Engineer: The target is 2',3'-cyclic-nucleotide 3'-phosphodiesterase from Sphaerobolus stellatus: MGRSLWLVPAVDSPSTLALDALVSSLAQEHASPRFIPHVTLASVPDEVTPKQVHDCANSLSPVSFFFEAVCAGTTFYQSIYIAIKETPALKYTQNFVQRKLKVVKETPNFPHMSLCYGEGDRGKIIDNLKEDGKVIDVAGGGVIVAASSMIQAAELWLVDTTGSPDEWNVLLKVFLSDRRD

The starting minibinder is: SRAEDEELAKILAPQLKTLAELVQKEAAKGKDTPRLRRYREIFKESWKQLGEVGDRIYESYMREAQ

In silico complex, binder last:
């Protein structure tokens, strides 16, 4: 583990509060680590400074995450997650950050937002979420999670993800400026 | 932006249809369940959101047309 750049939902929005409440309740119910909802844009070298991240963020705008599906993964940190639509804006943001900060290693090649970490019965957990109406598949595509089918990310965070989630340390938070679009 | 609002409107319409069908099906069971209440609540919020999105799109076109 090392340093990561996260796109983070606007912390005060009703959609973020509802999503965070769902993530927190899943962590509590399954005795798994707590975390802040986010989409990882890149893993970055330790040499990348907060100033470089701040300067990079000056060229970025808020990005919307459109929810495509809730999926089961196969690893502890990619366990139950929302698959995020690869919109041009999200793809541009990821590519820009990787080029600007000279990321040489592959980063996650599909955008996703974890709902729960761990090795529990992922299929059953997802089925229960659907039974409870916390996850609702939409006919024709898309998914509603915690009453939302999309959420806006308004912040870029530089995070040291060394160790377990309780040891993760946020090094910088940058608010993304609205751009005329 | 108008482009983002137009994309959101395309998402909200089928969402409302799905929720309406789920509300009808669950309500036909005759019980007031937490799931039924959740579907109704999401429907109401999605409807309100679509109205607000529609208003913003309309105003954007009116501003452009002067």
């Amino acid at each position: 583990m090392g340093r990561s750049l996260w796109l983070v939902p606007a912390v005060d929005s009703p959609s973020t509060l509802a999503l965070d409440a769902l993530v927190s309740s899943l962590a509590q119910e399954h005795a798994s680590p707590r975390f802040i909802p986010h989409v990882t844009l890149a893993s970055v070298p330790d040499e990348v400074t907060p100033k470089q991240v701040h300067d990079c963020a000056n060229s970025l705008s808020p990005v919307s995450f459109f929810f495509e599906a809730v999926c089961a993964g196969t690893t502890f940190y990619q366990s139950i997650y929302i698959a995020i639509k690869e919109t041009p804006a999200l793809k541009y943001t990821q590519n820009f950050v990787q080029r600007k900060l000279k990321v040489v290693k592959e980063t996650p090649n599909f955008p996703h937002m974890s709902l729960c970490y761990g090795e529990g019965d992922r299929g059953k957990i997802i089925d229960n979420l659907k039974e409870d109406g916390k996850v609702i598949d939409v006919a024709g595509g898309g998914v509603i999670v915690a009453a939302s089918s999309m959420i806006q990310a308004a912040e870029l965070w530089l995070v040291d993800t060394t160790g377990s989630p309780d040891e993760w340390n946020v090094l910088l938070k940058v608010f993304l400026s609205d751009r005329r679009d | 932006s108008r482009a983002e609002d137009e994309e959101l409107a395309k998402i909200l319409a089928p969402q409302l249809k799905t929720l309406a069908e789920l509300v009808q099906k669950e309500a036909a069971k005759g019980k007031d369940t937490p799931r039924l209440r959740r579907y109704r609540e999401i429907f109401k919020e999605s409807w309100k959101q679509l109205g607000e999105v529609g208003d913003r799109i309309y105003e954007s076109y009116m501003r452009e047309a002067q």

Analyst: All structures and outcomes here are computed predictions, not measurements.

Engineer: In which direction do the binder edits Arg38Leu and Glu45Gln push predicted binding?

Analyst: Sharply upward, so this mutant becomes the parent. On the binder's second helix, Leu38 gives up arginine's hydrogen bond to the target's Asp132 backbone but still rests against Gly133. Position 45 has no steady contact before or after. Leucine may suit the exposed surface around glycine, but neither edit is isolated.

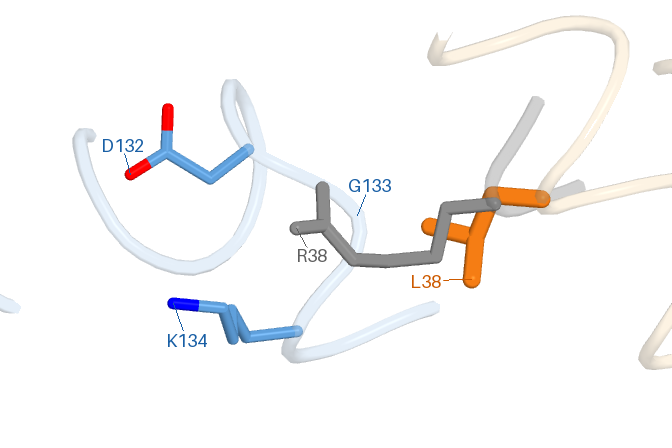
Arg38Leu beside Asp132 and Gly133, with the old side chain gray, the new one orange and target residues blue. These views use one predicted model apiece and draw its polar contacts as dashes; the text follows the consensus of the predictions, so the two can differ.

Engineer: Suppose Glu7Asp, Thr18Trp and Tyr39Ile are introduced. What happens?

Analyst: Predicted binding weakens greatly. In the parent, Glu7 meets the target's Phe66 and Lys85, Thr18 touches Val138 and hydrogen-bonds to the Ala139 backbone, and Tyr39 contacts Ile136. The mutant has no reliable pose, so crowding by tryptophan is only a guess.

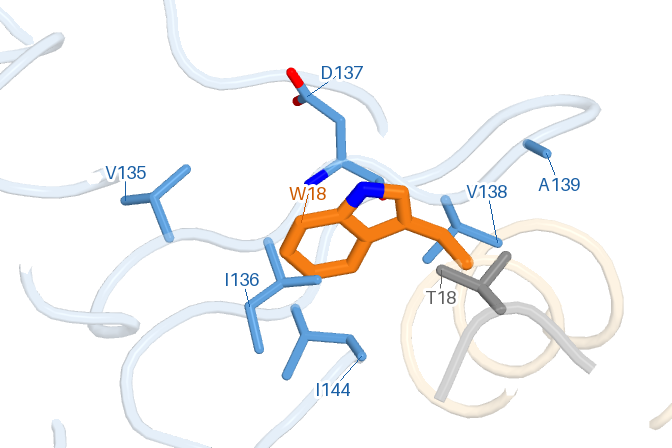
Thr18Trp near Val138 and Ala139, with the mutant laid onto the parent's pose.

Engineer: Is Leu8Tyr beneficial, detrimental or neutral?

Analyst: Beneficial in the prediction, and it is carried forward. On the first helix, Tyr8 keeps leucine's target partners, Phe66 and Met150, and its ring may cover that hydrophobic patch better. The binder's Gln45 also gains a hydrogen bond to the target's Ala147 backbone.

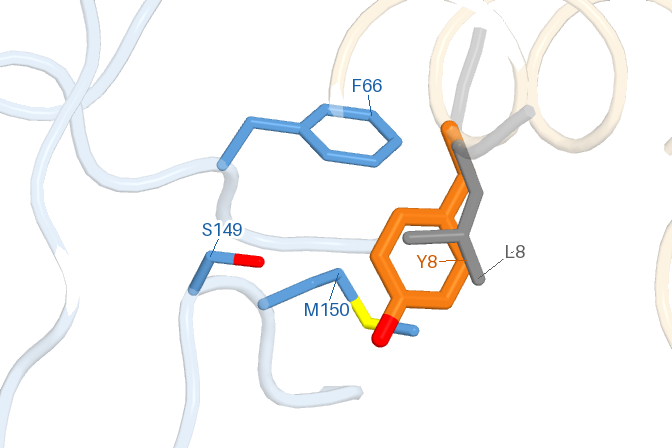
Leu8Tyr beside Phe66 and Met150.

Engineer: Is the mutant with Tyr8Asn, Leu22Lys and Arg63Glu stronger or weaker than the parent?

Analyst: Much weaker, as modelled. Asn8 keeps the target's Phe66 but loses Met150, and the binder's Gln45 bond disappears. Lys22 sits closer against the target's Ile136, and Glu63 gains a salt bridge to its Arg180. Those gains don't compensate, perhaps because small, polar asparagine covers the patch poorly.

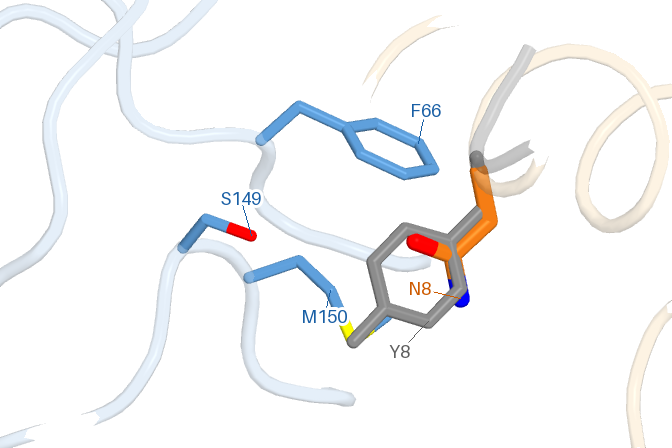
Tyr8Asn near Phe66 and Met150.

Engineer: Which way do Glu4Ser and Thr18Gly move binding?

Analyst: Steeply downward in the prediction, with no dependable pose. The parent's Glu4 hydrogen-bonds to both the backbone and side chain of the target's Ser64. Serine may be too short for that, while glycine removes the side chain facing the target's Val138 and can destabilize a helix.

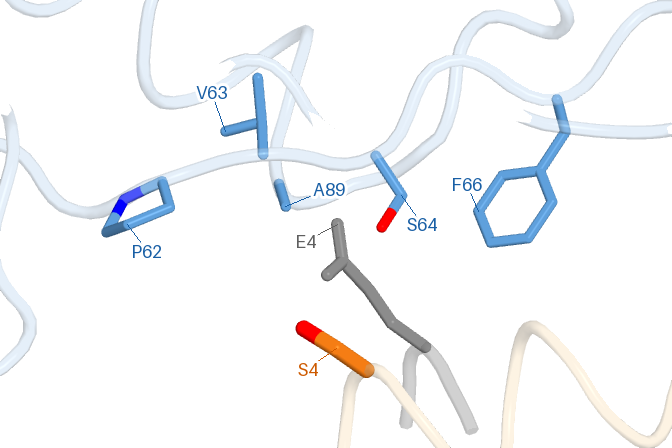
Glu4Ser near Ser64 and Phe66, with the mutant laid onto the parent's pose.

Engineer: What would happen with Pro14Val and Leu38Gln?

Analyst: Binding would probably weaken. Val14 settles against the target's Val138, which proline only grazes. Gln38 keeps leucine's contact with the target's Gly133 and adds hydrogen bonds to the Asp132 and Gly133 backbones. These added contacts don't explain the decline.

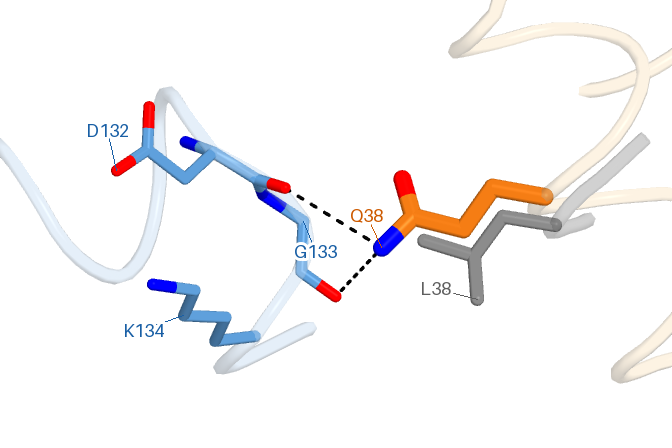
Leu38Gln beside Asp132 and Gly133.

Engineer: Which label fits Leu12Tyr, Arg35His and Leu38Ser together?

Analyst: Strongly detrimental, by prediction. Position 12 stays at the fringe, near the target's Ser149. His35 keeps arginine's bond to the target's Glu131 backbone and adds contact with Asp132, but Ser38 loses Gly133. The binder's Glu4 loosens and its Gln45 bond goes. Serine's short reach may contribute.

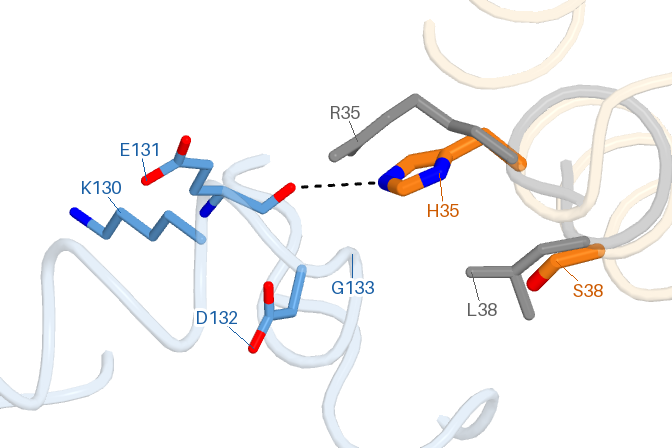
Arg35His and Leu38Ser near Glu131, Asp132 and Gly133.

Engineer: Do Pro14Val, Leu19Tyr and Tyr39Ile make a stronger binder or a weaker one?

Analyst: A far weaker one is predicted, with no trustworthy pose. The parent's Leu19 and Tyr39 lie against the target's Ile144 and Ile136. Enlarging one side chain and shrinking the other may spoil that hydrophobic fit, though Val14 could share the blame.

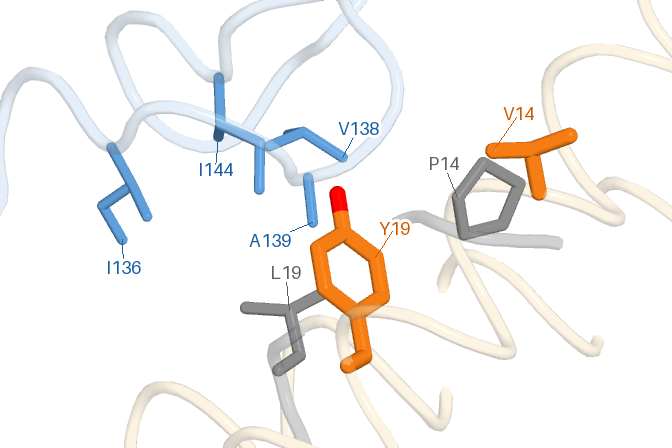
Leu19Tyr and Pro14Val near Val138 and Ile144.

Engineer: Where do Glu4Phe and Gln15Met take binding?

Analyst: Far downward, as computed. Phe4 touches the target's Ser64, Phe66 and Met150, but cannot make glutamate's hydrogen bonds. Met15 keeps the target's Ile144 but loses glutamine's bond to Ser149. The binder's Glu7 also leaves Phe66, and its Gln45 bond goes. Hydrophobic contact seems a poor replacement for these polar links.

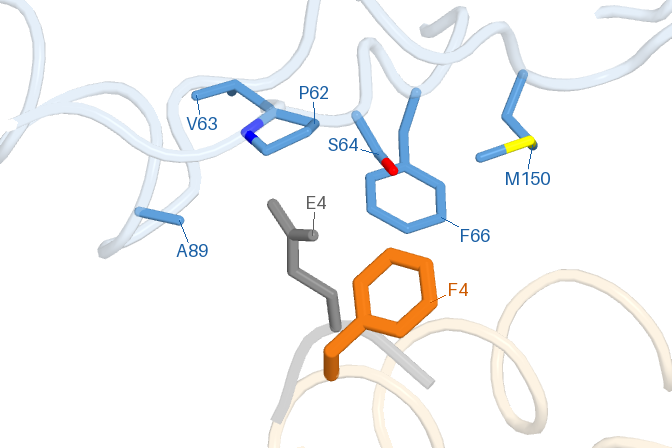
Glu4Phe near Ser64, Phe66 and Met150.

Engineer: Suppose Glu4Tyr is introduced alone?

Analyst: Binding is expected to weaken greatly. Tyr4 loses the target's Ser64 and only brushes Ala89, and the binder's Gln45 bond goes too. This edit isolates position 4, suggesting that glutamate's hold on that target strand matters.

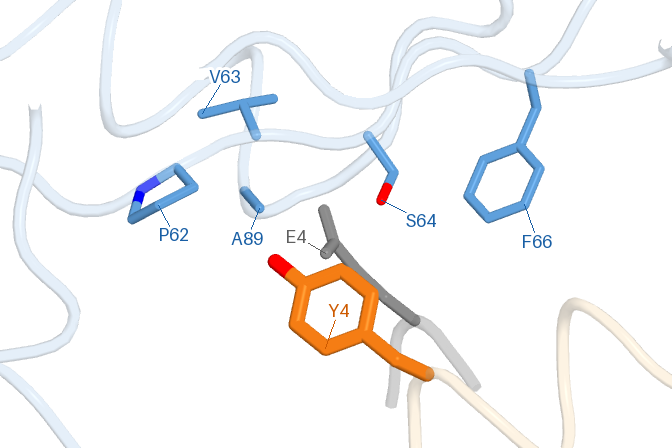
Glu4Tyr near Ser64 and Ala89.

Engineer: How would you label the mutant with Glu4Gln, Pro14Gln and Ile42Gln?

Analyst: Highly detrimental in the prediction, and its pose is uncertain. Gln4 removes the charge facing the target's Ser64, Gln14 replaces a marginal contact, and Gln42 puts a polar group where isoleucine meets the target's Ile144 and Ala147. Their effects can't be separated.

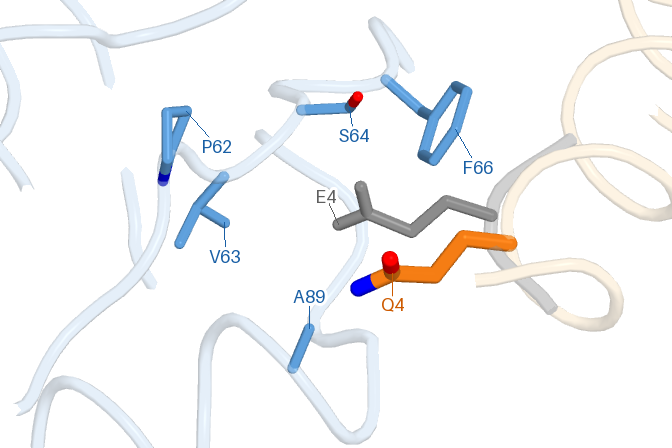
Glu4Gln near Ser64, with the mutant laid onto the parent's pose.

Engineer: Stronger or weaker with Pro14Phe and Tyr39Trp?

Analyst: Much weaker, as modelled, and the binder sits differently. Phe14 goes beyond proline's light touch to lie against the target's Val138 and Ile144, while Trp39 leaves Ile136 and only skims Ala147. The larger rings may not fit the parent's arrangement.

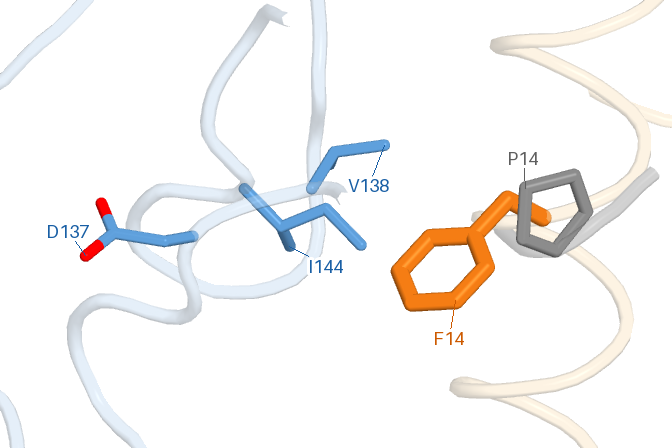
Pro14Phe near Val138 and Ile144, with the parent laid onto the new pose.

Engineer: In which direction do Glu4Phe and Ile11Tyr push binding?

Analyst: Far downward, by prediction. Tyr11 keeps the target's Phe66 and adds hydrogen bonds to the Phe67 and Ser149 backbones. But Phe4 again forfeits the bonds to the target's Ser64, and the binder's Gln45 bond goes. The loss at position 4 may mask whatever Tyr11 offers.

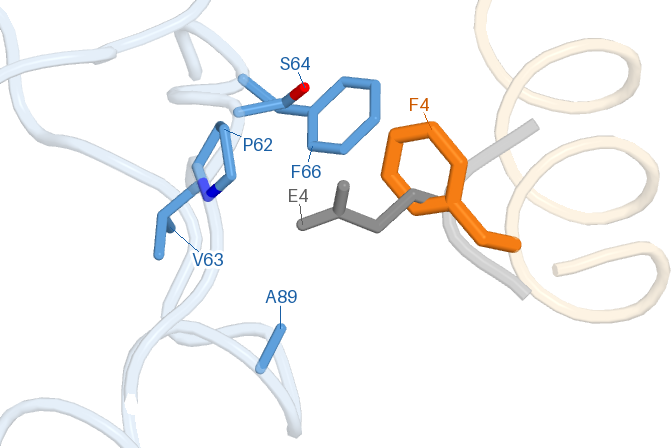
Glu4Phe beside Ser64 and Phe66.

Engineer: What if Leu22Phe and Arg63Tyr go in?

Analyst: Predicted binding falls sharply. Phe22 presses against the target's Ile136, which leucine scarcely reaches, and position 63 has no steady contact either way. The binder's Gln45 bond is lost, but the contacts give no clear reason for so large a drop.

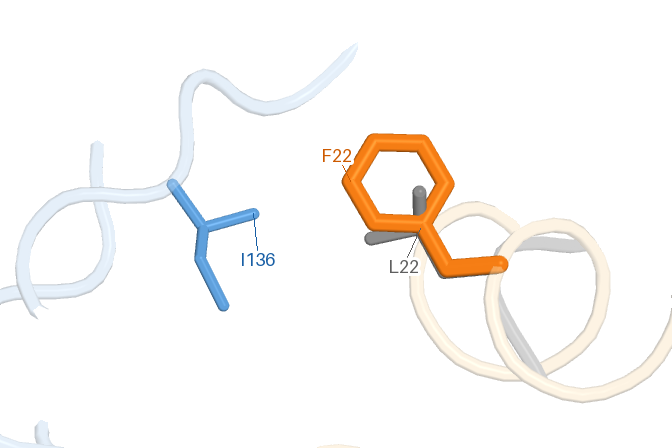
Leu22Phe beside Ile136.

Engineer: Are Glu7Leu, Arg35Lys and Trp47Lys together beneficial, detrimental or neutral?

Analyst: Beneficial, as predicted, so all are carried forward. Leu7 gives up the salt bridge to the target's Lys85 but lies against both that residue and Phe66, which the binder's Glu4 now also touches. Lys35 keeps the bond to the target's Glu131 backbone, and position 47 stays without steady contact. Leucine may suit the aromatic ring and lysine's hydrocarbon stem, though no edit is isolated.

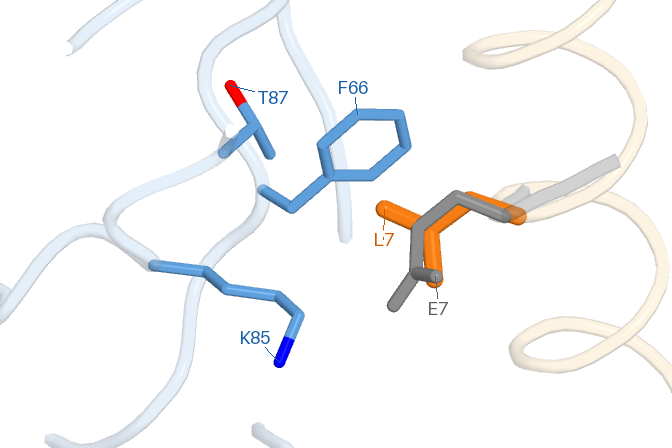
Glu7Leu beside Phe66 and Lys85.

Engineer: Which design is best overall?

Analyst: That last mutant, carrying Glu7Leu, Leu8Tyr, Arg35Lys, Arg38Leu, Glu45Gln and Trp47Lys. It has a confidently modelled interface and is predicted to bind far better than the start: SRAEDELYAKILAPQLKTLAELVQKEAAKGKDTPKLRLYREIFKQSKKQLGEVGDRIYESYMREAQ

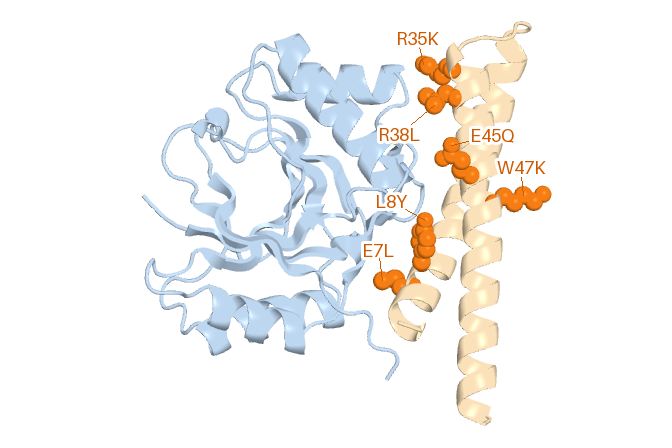
The final complex, with the target pale blue, the binder pale orange and side chains that differ from the start as orange spheres.

Engineer: What does this target want from a binder?

Analyst: The predictions favor hydrophobic coverage with well-placed hydrogen bonds. On the binder's first helix, Leu7, Tyr8 and Ile11 gather around the target's Phe66, with Tyr8 also reaching Met150. The binder's Leu19, Tyr39 and Ile42 cover the target's Ile144, Ile136 and Ala147, and its Leu38 rests on Gly133.

The favored polar links run from the binder's Glu4, Gln15, Thr18 and Lys35 to the target's Ser64, Ser149, Ala139 backbone and Glu131 backbone, respectively. The binder's Gln45 bond is not a steady feature of the final design, so it seems dispensable.

Only Tyr8 and Glu4 are supported by single edits. The predictions argue against replacing Glu4 and, less directly, against small or polar residues at binder positions 8, 38 and 42, or larger rings at 14, 18, 19, 22 and 39. Extra contacts alone often fail to improve predicted binding.